Substitutions in a minibinder against Nematocida MAD1

The target was the spindle assembly checkpoint component MAD1 from Nematocida.

Target sequence: MDRREIDELNKKMSSTIDLVGNIFGYEVKLIGNNRLAIRSLYAFDEDDVFIITVTKNGMQLDMNDYLKKFEKERKLYLDGAKSLGAFLSAVTLSLFEKNTFQ

Starting binder sequence: SPGNVALARRLAREQDDPDSKLAFETAAEVLDRARDPAISREAARLFRKARAAAEELKQAPPGDWQRRSQSQFYIGKSIKLLGELRAELN

Here is the predicted structure of the unmutated complex.
């Protein structure tokens, strides 16, 4: 595979990641070796980001300062329902409710 | 900074969007009245965020509803946080 083909593949991959992120309302970036920074499109500050560490044992959300802000959503959707997808959706809805209806 | 206050007031006058106008007017008030450097720094930060969001709103095509909604969300959040800073001034 030559440089031109590699560059074109990388552009397609980046565009696909961006489209999927926009569909679900999250920006996703790979940081470091096996960590993802995921951020709601409605998060306000640059540090309002969740960090996922991916290992052979699975994915784990790092308990950072931002994740600590969502205790209710963690209890309902991570601890209770055991669904990252439900949790991330609930976060975005919470961000909308705090900004739009209050 | 007197320069930031004047800029915020000028930008507010130039806005057609009511929320952008309110964000810049509120920023100007906080920047003009703040004595605490921490409040001044935060107001300047929020003003920069509101400016970026207002510019993004102007650039978003009318049919790009998601990009426009996101910009409007950031403007609204800036207004709310600037209002909280204003309340700290008594």
């Amino acid at each position: 595979m030559d440089r031109r083909e590699i560059d074109e593949l990388n552009k397609k991959m980046s565009s696909t990641i961006d489209l999927v992120g926009n569909i679900f309302g999250y920006e996703v970036k790979l940081i470091g070796n096996n960590r993802l920074a995921i951020r709601s499109l409605y998060a306000f500050d640059e540090d309002d980001v969740f960090i996922i560490t991916v290992t052979k044992n699975g994915m784990q959300l790092d308990m950072n300062d931002y994740l600590k802000k969502f205790e209710k959503e963690r209890k309902l959707y991570l601890d209770g329902a055991k669904s990252l997808g439900a949790f991330l959706s609930a976060v975005t809805l919470s961000l909308f409710e705090k900004n739009t209806f209050q | 900074s007197p320069g930031n206050v004047a800029l915020a007031r000028r930008l507010a006058r130039e806005q057609d969007d009511p929320d952008s106008k309110l964000a810049f007017e509120t920023a100007a008030e906080v920047l003009d009245r703040a004595r605490d450097p921490a409040i001044s720094r935060e107001a300047a930060r929020l003003f920069r965020k509101a400016r970026a969001a207002a510019e993004e709103l102007k650039q978003a095509p009318p049919g790009d509803w998601q990009r426009r909604s996101q910009s409007q969300f950031y403007i609204g959040k800036s207004i709310k946080l600037l209002g909280e800073l204003r309340a700290e001034l008594n």

All structures and changes in binding described here were predicted by computation, and none was checked by measurement.

Candidate 1. The model suggested that Q70R with Y74H left affinity for the target about where it was. Both positions lie on binder helix 4. R70 kept the glutamine's packing and backbone hydrogen bond with target L41 and added a salt bridge to target E27, but it also sat near the target's like-charged R39. H74 retained the tyrosine's contacts with target L41 and Y42, lost the hydrogen bond to the A43 backbone, and reached F44. Binder Q66 also settled against L41. Gains and losses may have cancelled, and the starting design remained the running best.

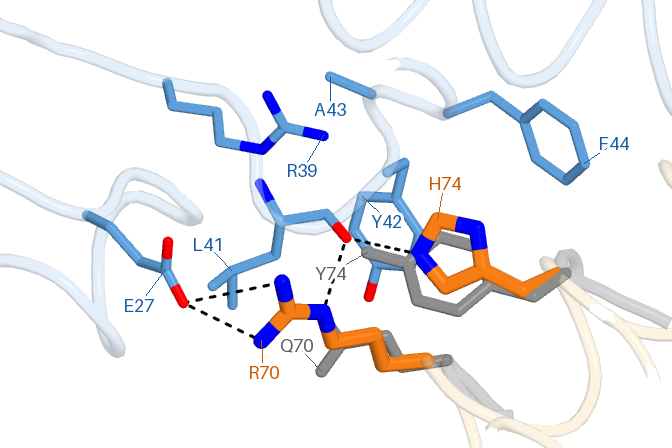
Q70R and Y74H near target E27, R39 and L41 to F44, with old side chains in gray, new ones in orange and target residues in blue. Each close-up shows one of several predicted models, with close polar atoms joined by dashes; the text goes by what most predictions agree on, which may be fewer bonds.

Candidate 2. With R45K and L81Y, the complex was predicted to form less readily. In the running best, R45 on binder helix 3 made a salt bridge with target D45, and L81 on helix 4 packed against target F44. The variant could not be placed reliably on the target, so its contacts were unknown. Lysine keeps the charge but lacks arginine's broad hydrogen-bonding group, and tyrosine might crowd a space that suited leucine. Neither substitution was kept.

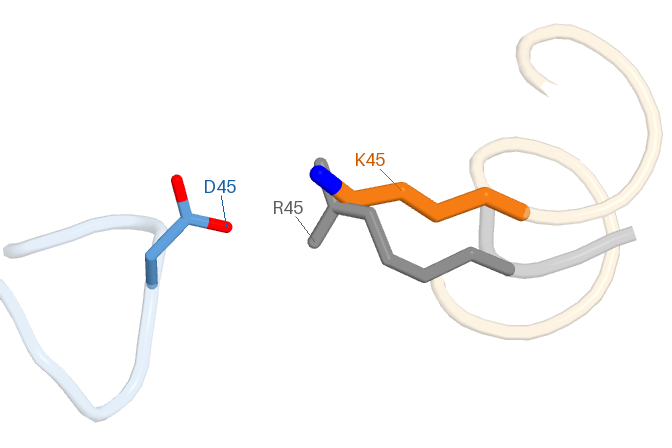
R45K on the binder, shown with target D45.

Candidate 3. For L46Q with K49P, predicted affinity was sharply down. Binder L46 and K49, both on helix 3, had packed against target F44, and K49 had also hydrogen-bonded to the F44 backbone and paired with target E46. No dependable binding arrangement emerged. Glutamine is a more polar neighbor for an aromatic ring than leucine, while proline removes the lysine's charge and tends to break helices. Either could have been responsible, and the pair was dropped.

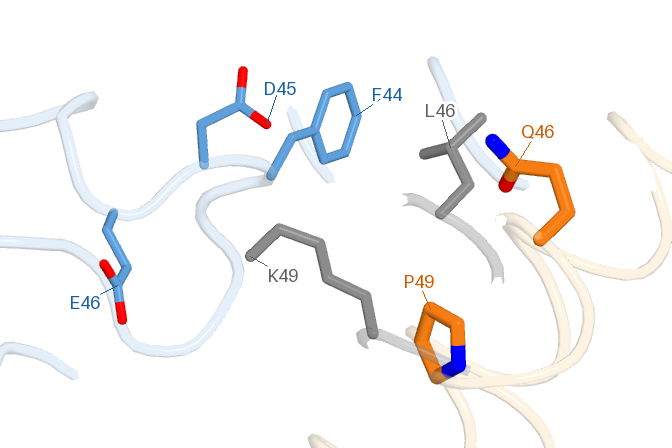
L46Q and K49P beside target F44, D45 and E46.

Candidate 4. All told, the Q70L, Y74L variant was predicted to bind about as strongly as the running best. Binder Q70 and Y74 had both hydrogen-bonded to the backbone of the target loop, at L41 and, for the tyrosine, also at A43. The leucines gave up those bonds, with L70 packing on target L41 and Y42, and L74 on F44. This suggested that nonpolar contact could stand in for hydrogen bonding along this stretch. The starting design was retained.

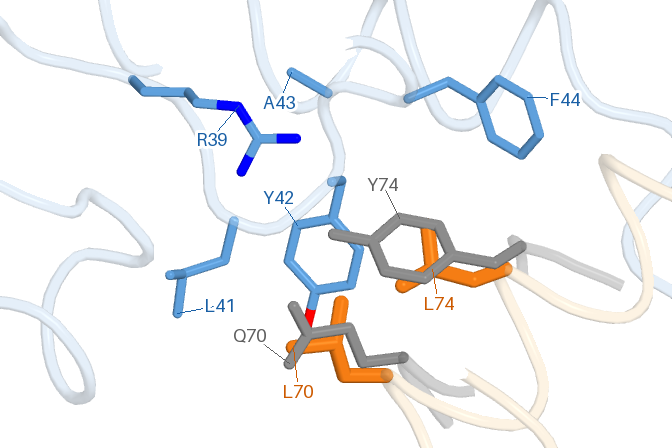
Q70L and Y74L alongside target R39, L41, Y42, A43 and F44.

Candidate 5. For the binder carrying R45Y and K49E, predicted association was strongly disfavored relative to the running best. The original helix 3 residues had formed salt bridges with target D45 and E46, and the variant had no trustworthy docked structure. Tyrosine removed one positive charge and glutamate reversed the other, so a plausible cause was lost attraction, or outright repulsion, at this acidic part of the target. Both substitutions were discarded.

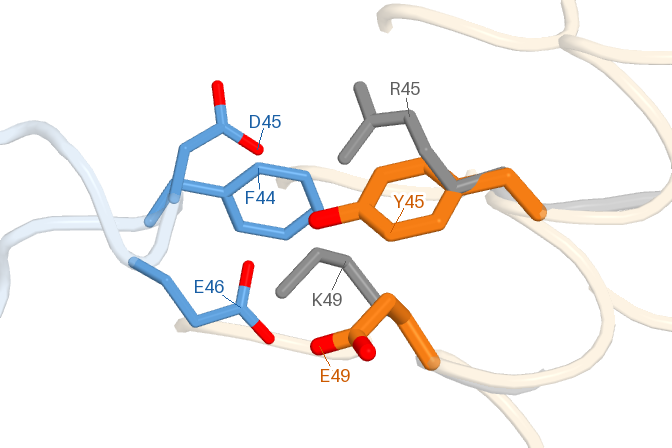
R45Y and K49E with target F44, D45 and E46, the variant overlaid on the earlier design's pose.

Candidate 6. For Y74F with G76Q, computed binding was higher. Without the tyrosine hydroxyl, binder position 74 no longer hydrogen-bonded to the target backbone, but its ring now lay against target Y42, A43 and F44. Further along helix 4, G76 had only grazed target N99, whereas Q76 reached F101 near the target's C-terminus. Binder Q70 also gained packing on Y42. Broader nonpolar contact may have helped, as may replacing a glycine with a residue better suited to a helix, though the two substitutions were not tested apart. Both were carried forward in the new running best.

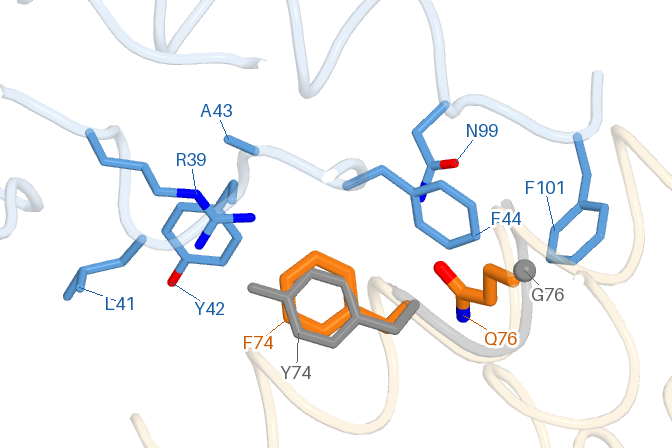
Y74F and G76Q with target R39, L41 to F44, N99 and F101.

Candidate 7. The model suggested that L46S with F73K left affinity far lower than before. Binder F73, on helix 4, had nestled among target Y42, L95, F96 and N99, with its backbone hydrogen-bonded to N99, and binder L46 had rested on target F44. The variant's position on the target was uncertain. Lysine would bring a charge into a largely hydrophobic patch, and serine offers little surface to a phenylalanine ring. The running best was unchanged.

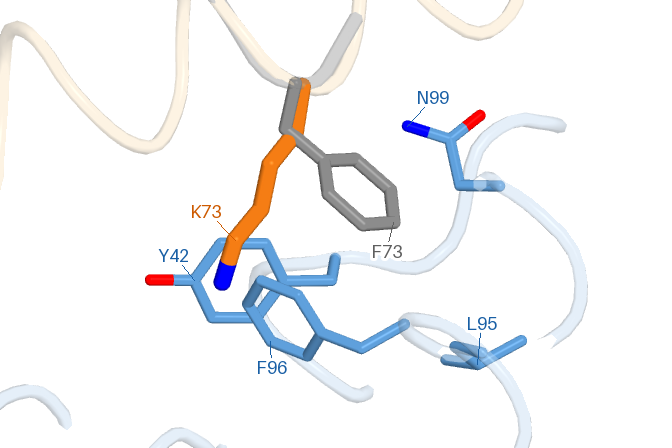
F73K with target Y42, L95, F96 and N99, the variant overlaid on the earlier design's pose.

Candidate 8. With K49Y and F73Y, the complex was expected to form much less readily. In the running best, binder K49 packed on target F44 and hydrogen-bonded to its backbone, although the earlier salt bridge to E46 was absent. No reliable complex was obtained for the variant. A tyrosine at 49 would lose the lysine's charge and flexibility, and one at 73 would add a hydroxyl near target L95 and F96, where it might lack a partner. Neither was adopted.

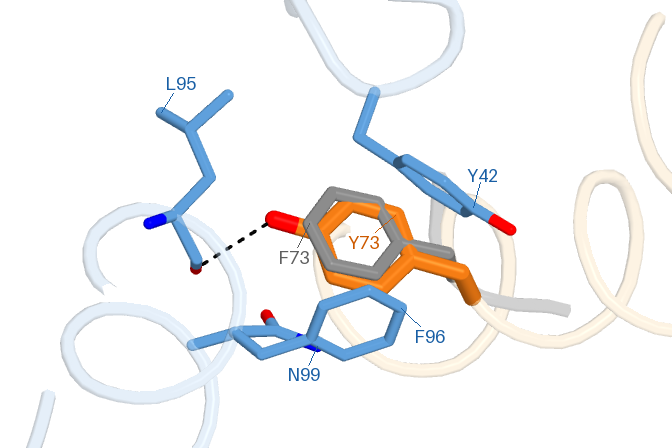
F73Y among target Y42, L95, F96 and N99.

Candidate 9. For F73I with S78A, predicted affinity was down. Binder I73 still packed on target Y42, F96 and N99, but lost the contact with L95 and the backbone hydrogen bond to N99. Position 78, also on helix 4, only brushed target F44 as either serine or alanine. Elsewhere, binder Q76 gained packing on target T100, and binder K77 a hydrogen bond to N99. These mixed changes did not clearly explain the decline, and the pair was set aside.

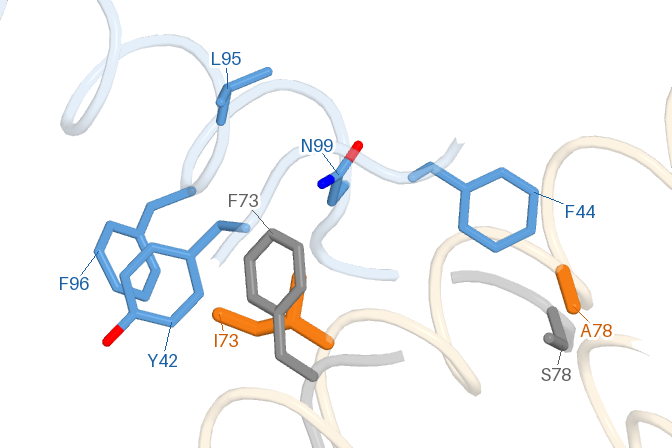
F73I and S78A with target Y42, F44, L95, F96 and N99.

Candidate 10. All told, the R45Q, L46R variant was predicted to bind far more weakly. It had no credible placement to compare with the salt bridge from binder R45 to target D45, or with the packing of binder L46 on target F44. The pair preserved net charge by moving the arginine one position along helix 3. Because that step turns a side chain by about 100 degrees, the charge probably could not serve D45 in the same way, and it also displaced a nonpolar contact. The running best stood.

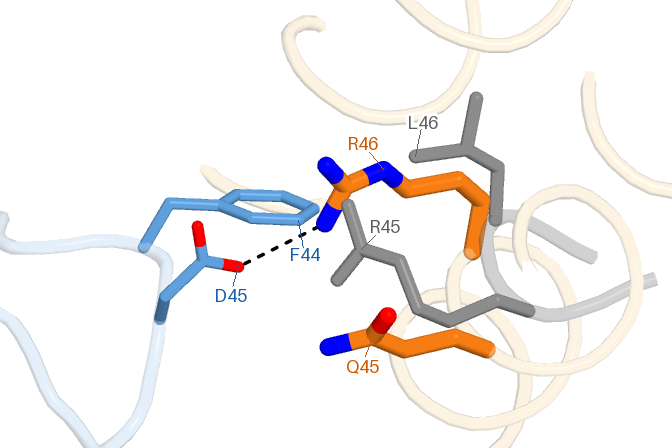
R45Q and L46R next to target F44 and D45.

Candidate 11. For the binder carrying F73H and L81Q, predicted association was disfavored relative to the running best. Binder H73 packed only on target Y42, losing the phenylalanine's contacts with L95, F96 and N99. Q81 still lay against target F44, as the leucine had, but binder Q76 lost its packing on F101. Both replacements were more polar, and the result was consistent with a looser hold on the target's C-terminal region. They were not carried forward.

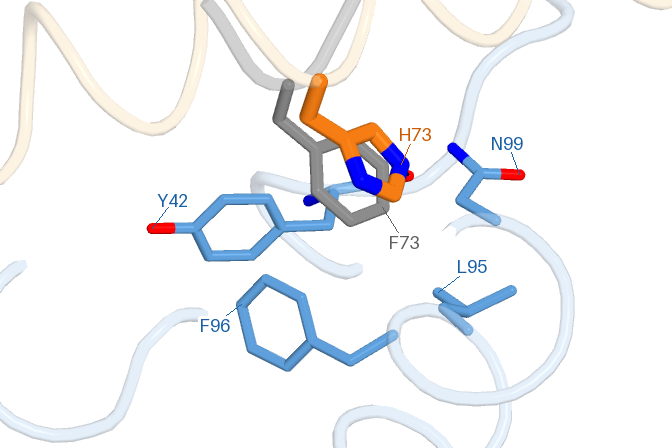
F73H with target Y42, L95, F96 and N99.

Candidate 12. For F73L with F74L, computed binding was much lower. Binder L73 kept target Y42 and F96 but lost L95 and N99, while L74 kept F44 but lost Y42 and A43. Binder K49 gained packing and a salt bridge with target D45, apparently without compensating. Leucine at 74 had been tolerated in candidate 4, but there F73 was intact and L70 also covered Y42. Removing both neighboring rings may have left too little packing here, and the candidate was rejected.

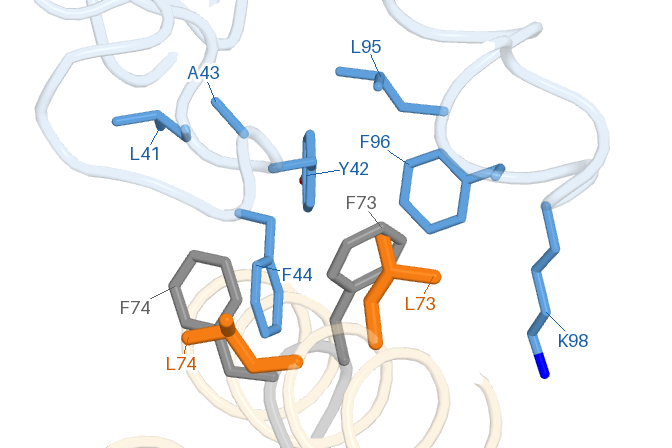
F73L and F74L with target L41 to F44, L95, F96 and K98.

Candidate 13. The model suggested that L46S with Q70D left affinity far below that of the running best. Binder Q70 had packed on target L41 and Y42 and hydrogen-bonded to the L41 backbone, and binder L46 had contacted target F44. No well-defined complex resulted. Arginine and leucine had been tolerated at 70, so aspartate may have been too short or wrongly charged. However, L46S was shared with candidate 7 and could have accounted for much of both declines. Neither substitution was retained.

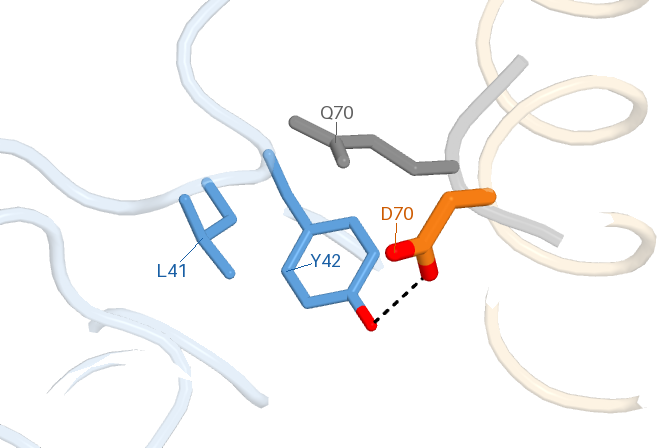
Q70D beside target L41 and Y42.

Candidate 14. With Q66N and F73V, the complex was predicted to form much more readily. Binder Q66, on helix 4, had hydrogen-bonded only to the backbone of target N22. The shorter N66 kept that bond, added one to the N22 side chain, and packed on N22 and L41. Binder V73 retained target Y42 and F96, gave up L95 and N99, and gained T100. Binder S69 now packed on and hydrogen-bonded to Y42, and binder Q76 packed on T100. The smaller side chains may have let the helix seat more closely. Size at 73 was not a sufficient explanation, since the isoleucine and leucine candidates had declined, and neither substitution was tested alone. This candidate became the running best.

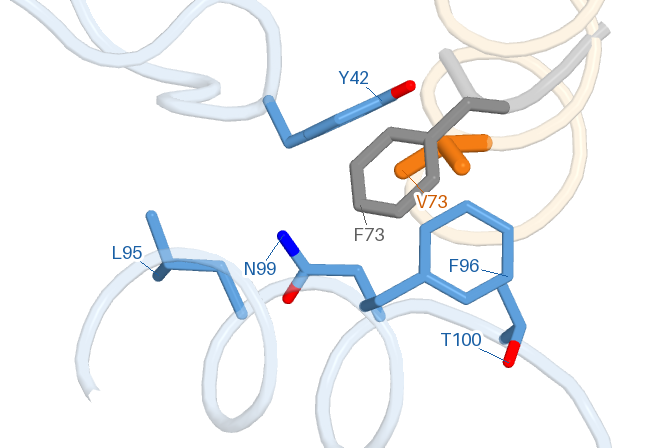
F73V among target Y42, L95, F96, N99 and T100.

Candidate 15. For L46V with K80R, predicted affinity was down. Binder V46 made no consistent target contact, whereas leucine had reached F44. On helix 4, binder K80 had hydrogen-bonded to the backbone of target K98 and T100 and packed on N99, T100 and F101. R80 kept only the bond to K98. Binder Q76 also lost its contacts with F101, and binder K77 its backbone-to-backbone bond with N99. The bulkier arginine tip may have unsettled this network despite keeping the charge, although the shortened residue at 46 could also have contributed. The running best was kept.

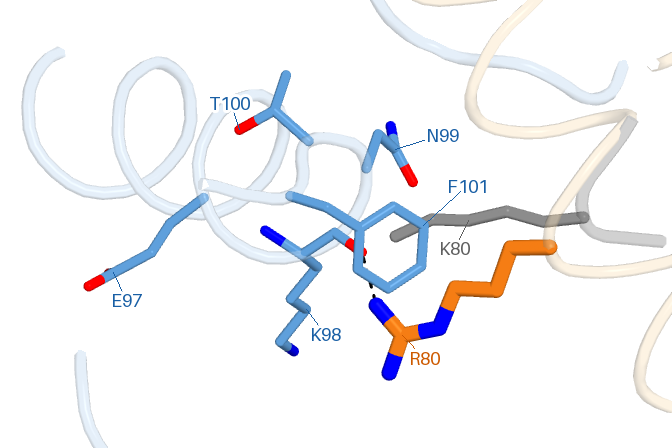
K80R with target E97, K98, N99, T100 and F101.

Candidate 16. All told, the F74L, Q76E variant was predicted to bind much more weakly. Binder L74 again packed only on target F44, losing Y42 and A43. Binder Q76 had packed on target T100 and F101 and hydrogen-bonded to the F101 backbone, but E76 merely skimmed N99 and T100. Binder V73 lost T100 and binder K77 lost its hydrogen bonds with N99, while binder K49 gained a salt bridge to target D45. Glutamate lacks glutamine's amide hydrogen-bond donor, which may have helped release the target's tail as packing on the loop thinned. The pair was not kept.

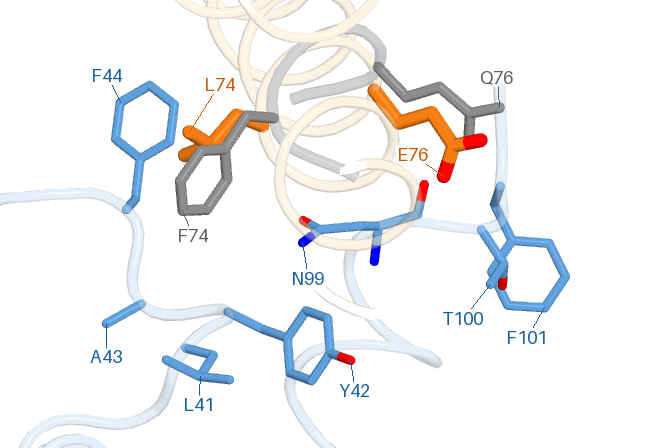
F74L and Q76E with target L41 to F44, N99, T100 and F101.

The overall best was candidate 14, which carried Q66N, F73V, Y74F and G76Q. It was predicted to bind far better than the starting design, and its interface was modelled with confidence.

Final binder sequence: SPGNVALARRLAREQDDPDSKLAFETAAEVLDRARDPAISREAARLFRKARAAAEELKQAPPGDWNRRSQSQVFIQKSIKLLGELRAELN

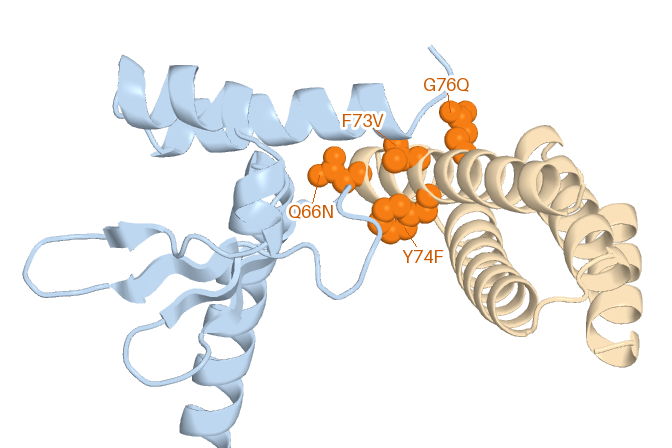
The whole final complex, with the target in pale blue, the binder in pale orange and side chains that differ from the start as orange spheres.

The predictions favored a binder that held both the target's L41 to D45 loop and its C-terminal region, though paired substitutions made each single-position preference an inference. At the loop, they favored arginine at binder 45 for target D45, with leucines at 46 and 81 and lysine at 49 around target F44. Along helix 4, they favored a short amide at 66 for target N22, serine at 69 and glutamine at 70 against target Y42, a compact valine at 73 between target Y42, F96 and T100, and phenylalanine at 74 across target Y42 to F44. The target's C-terminal residues were best served by a neutral amide at binder 76, lysines at 77 and 80, and isoleucine at 79 against F101.

The predictions disfavored every candidate that altered binder 45, 46 or 49, as well as those with polar or charged residues at 73, acidic residues at 70 or 76, leucine in place of F74, or arginine at 80. Extra salt bridges did not accompany any predicted gain, whereas both improvements brought broader packing along helix 4.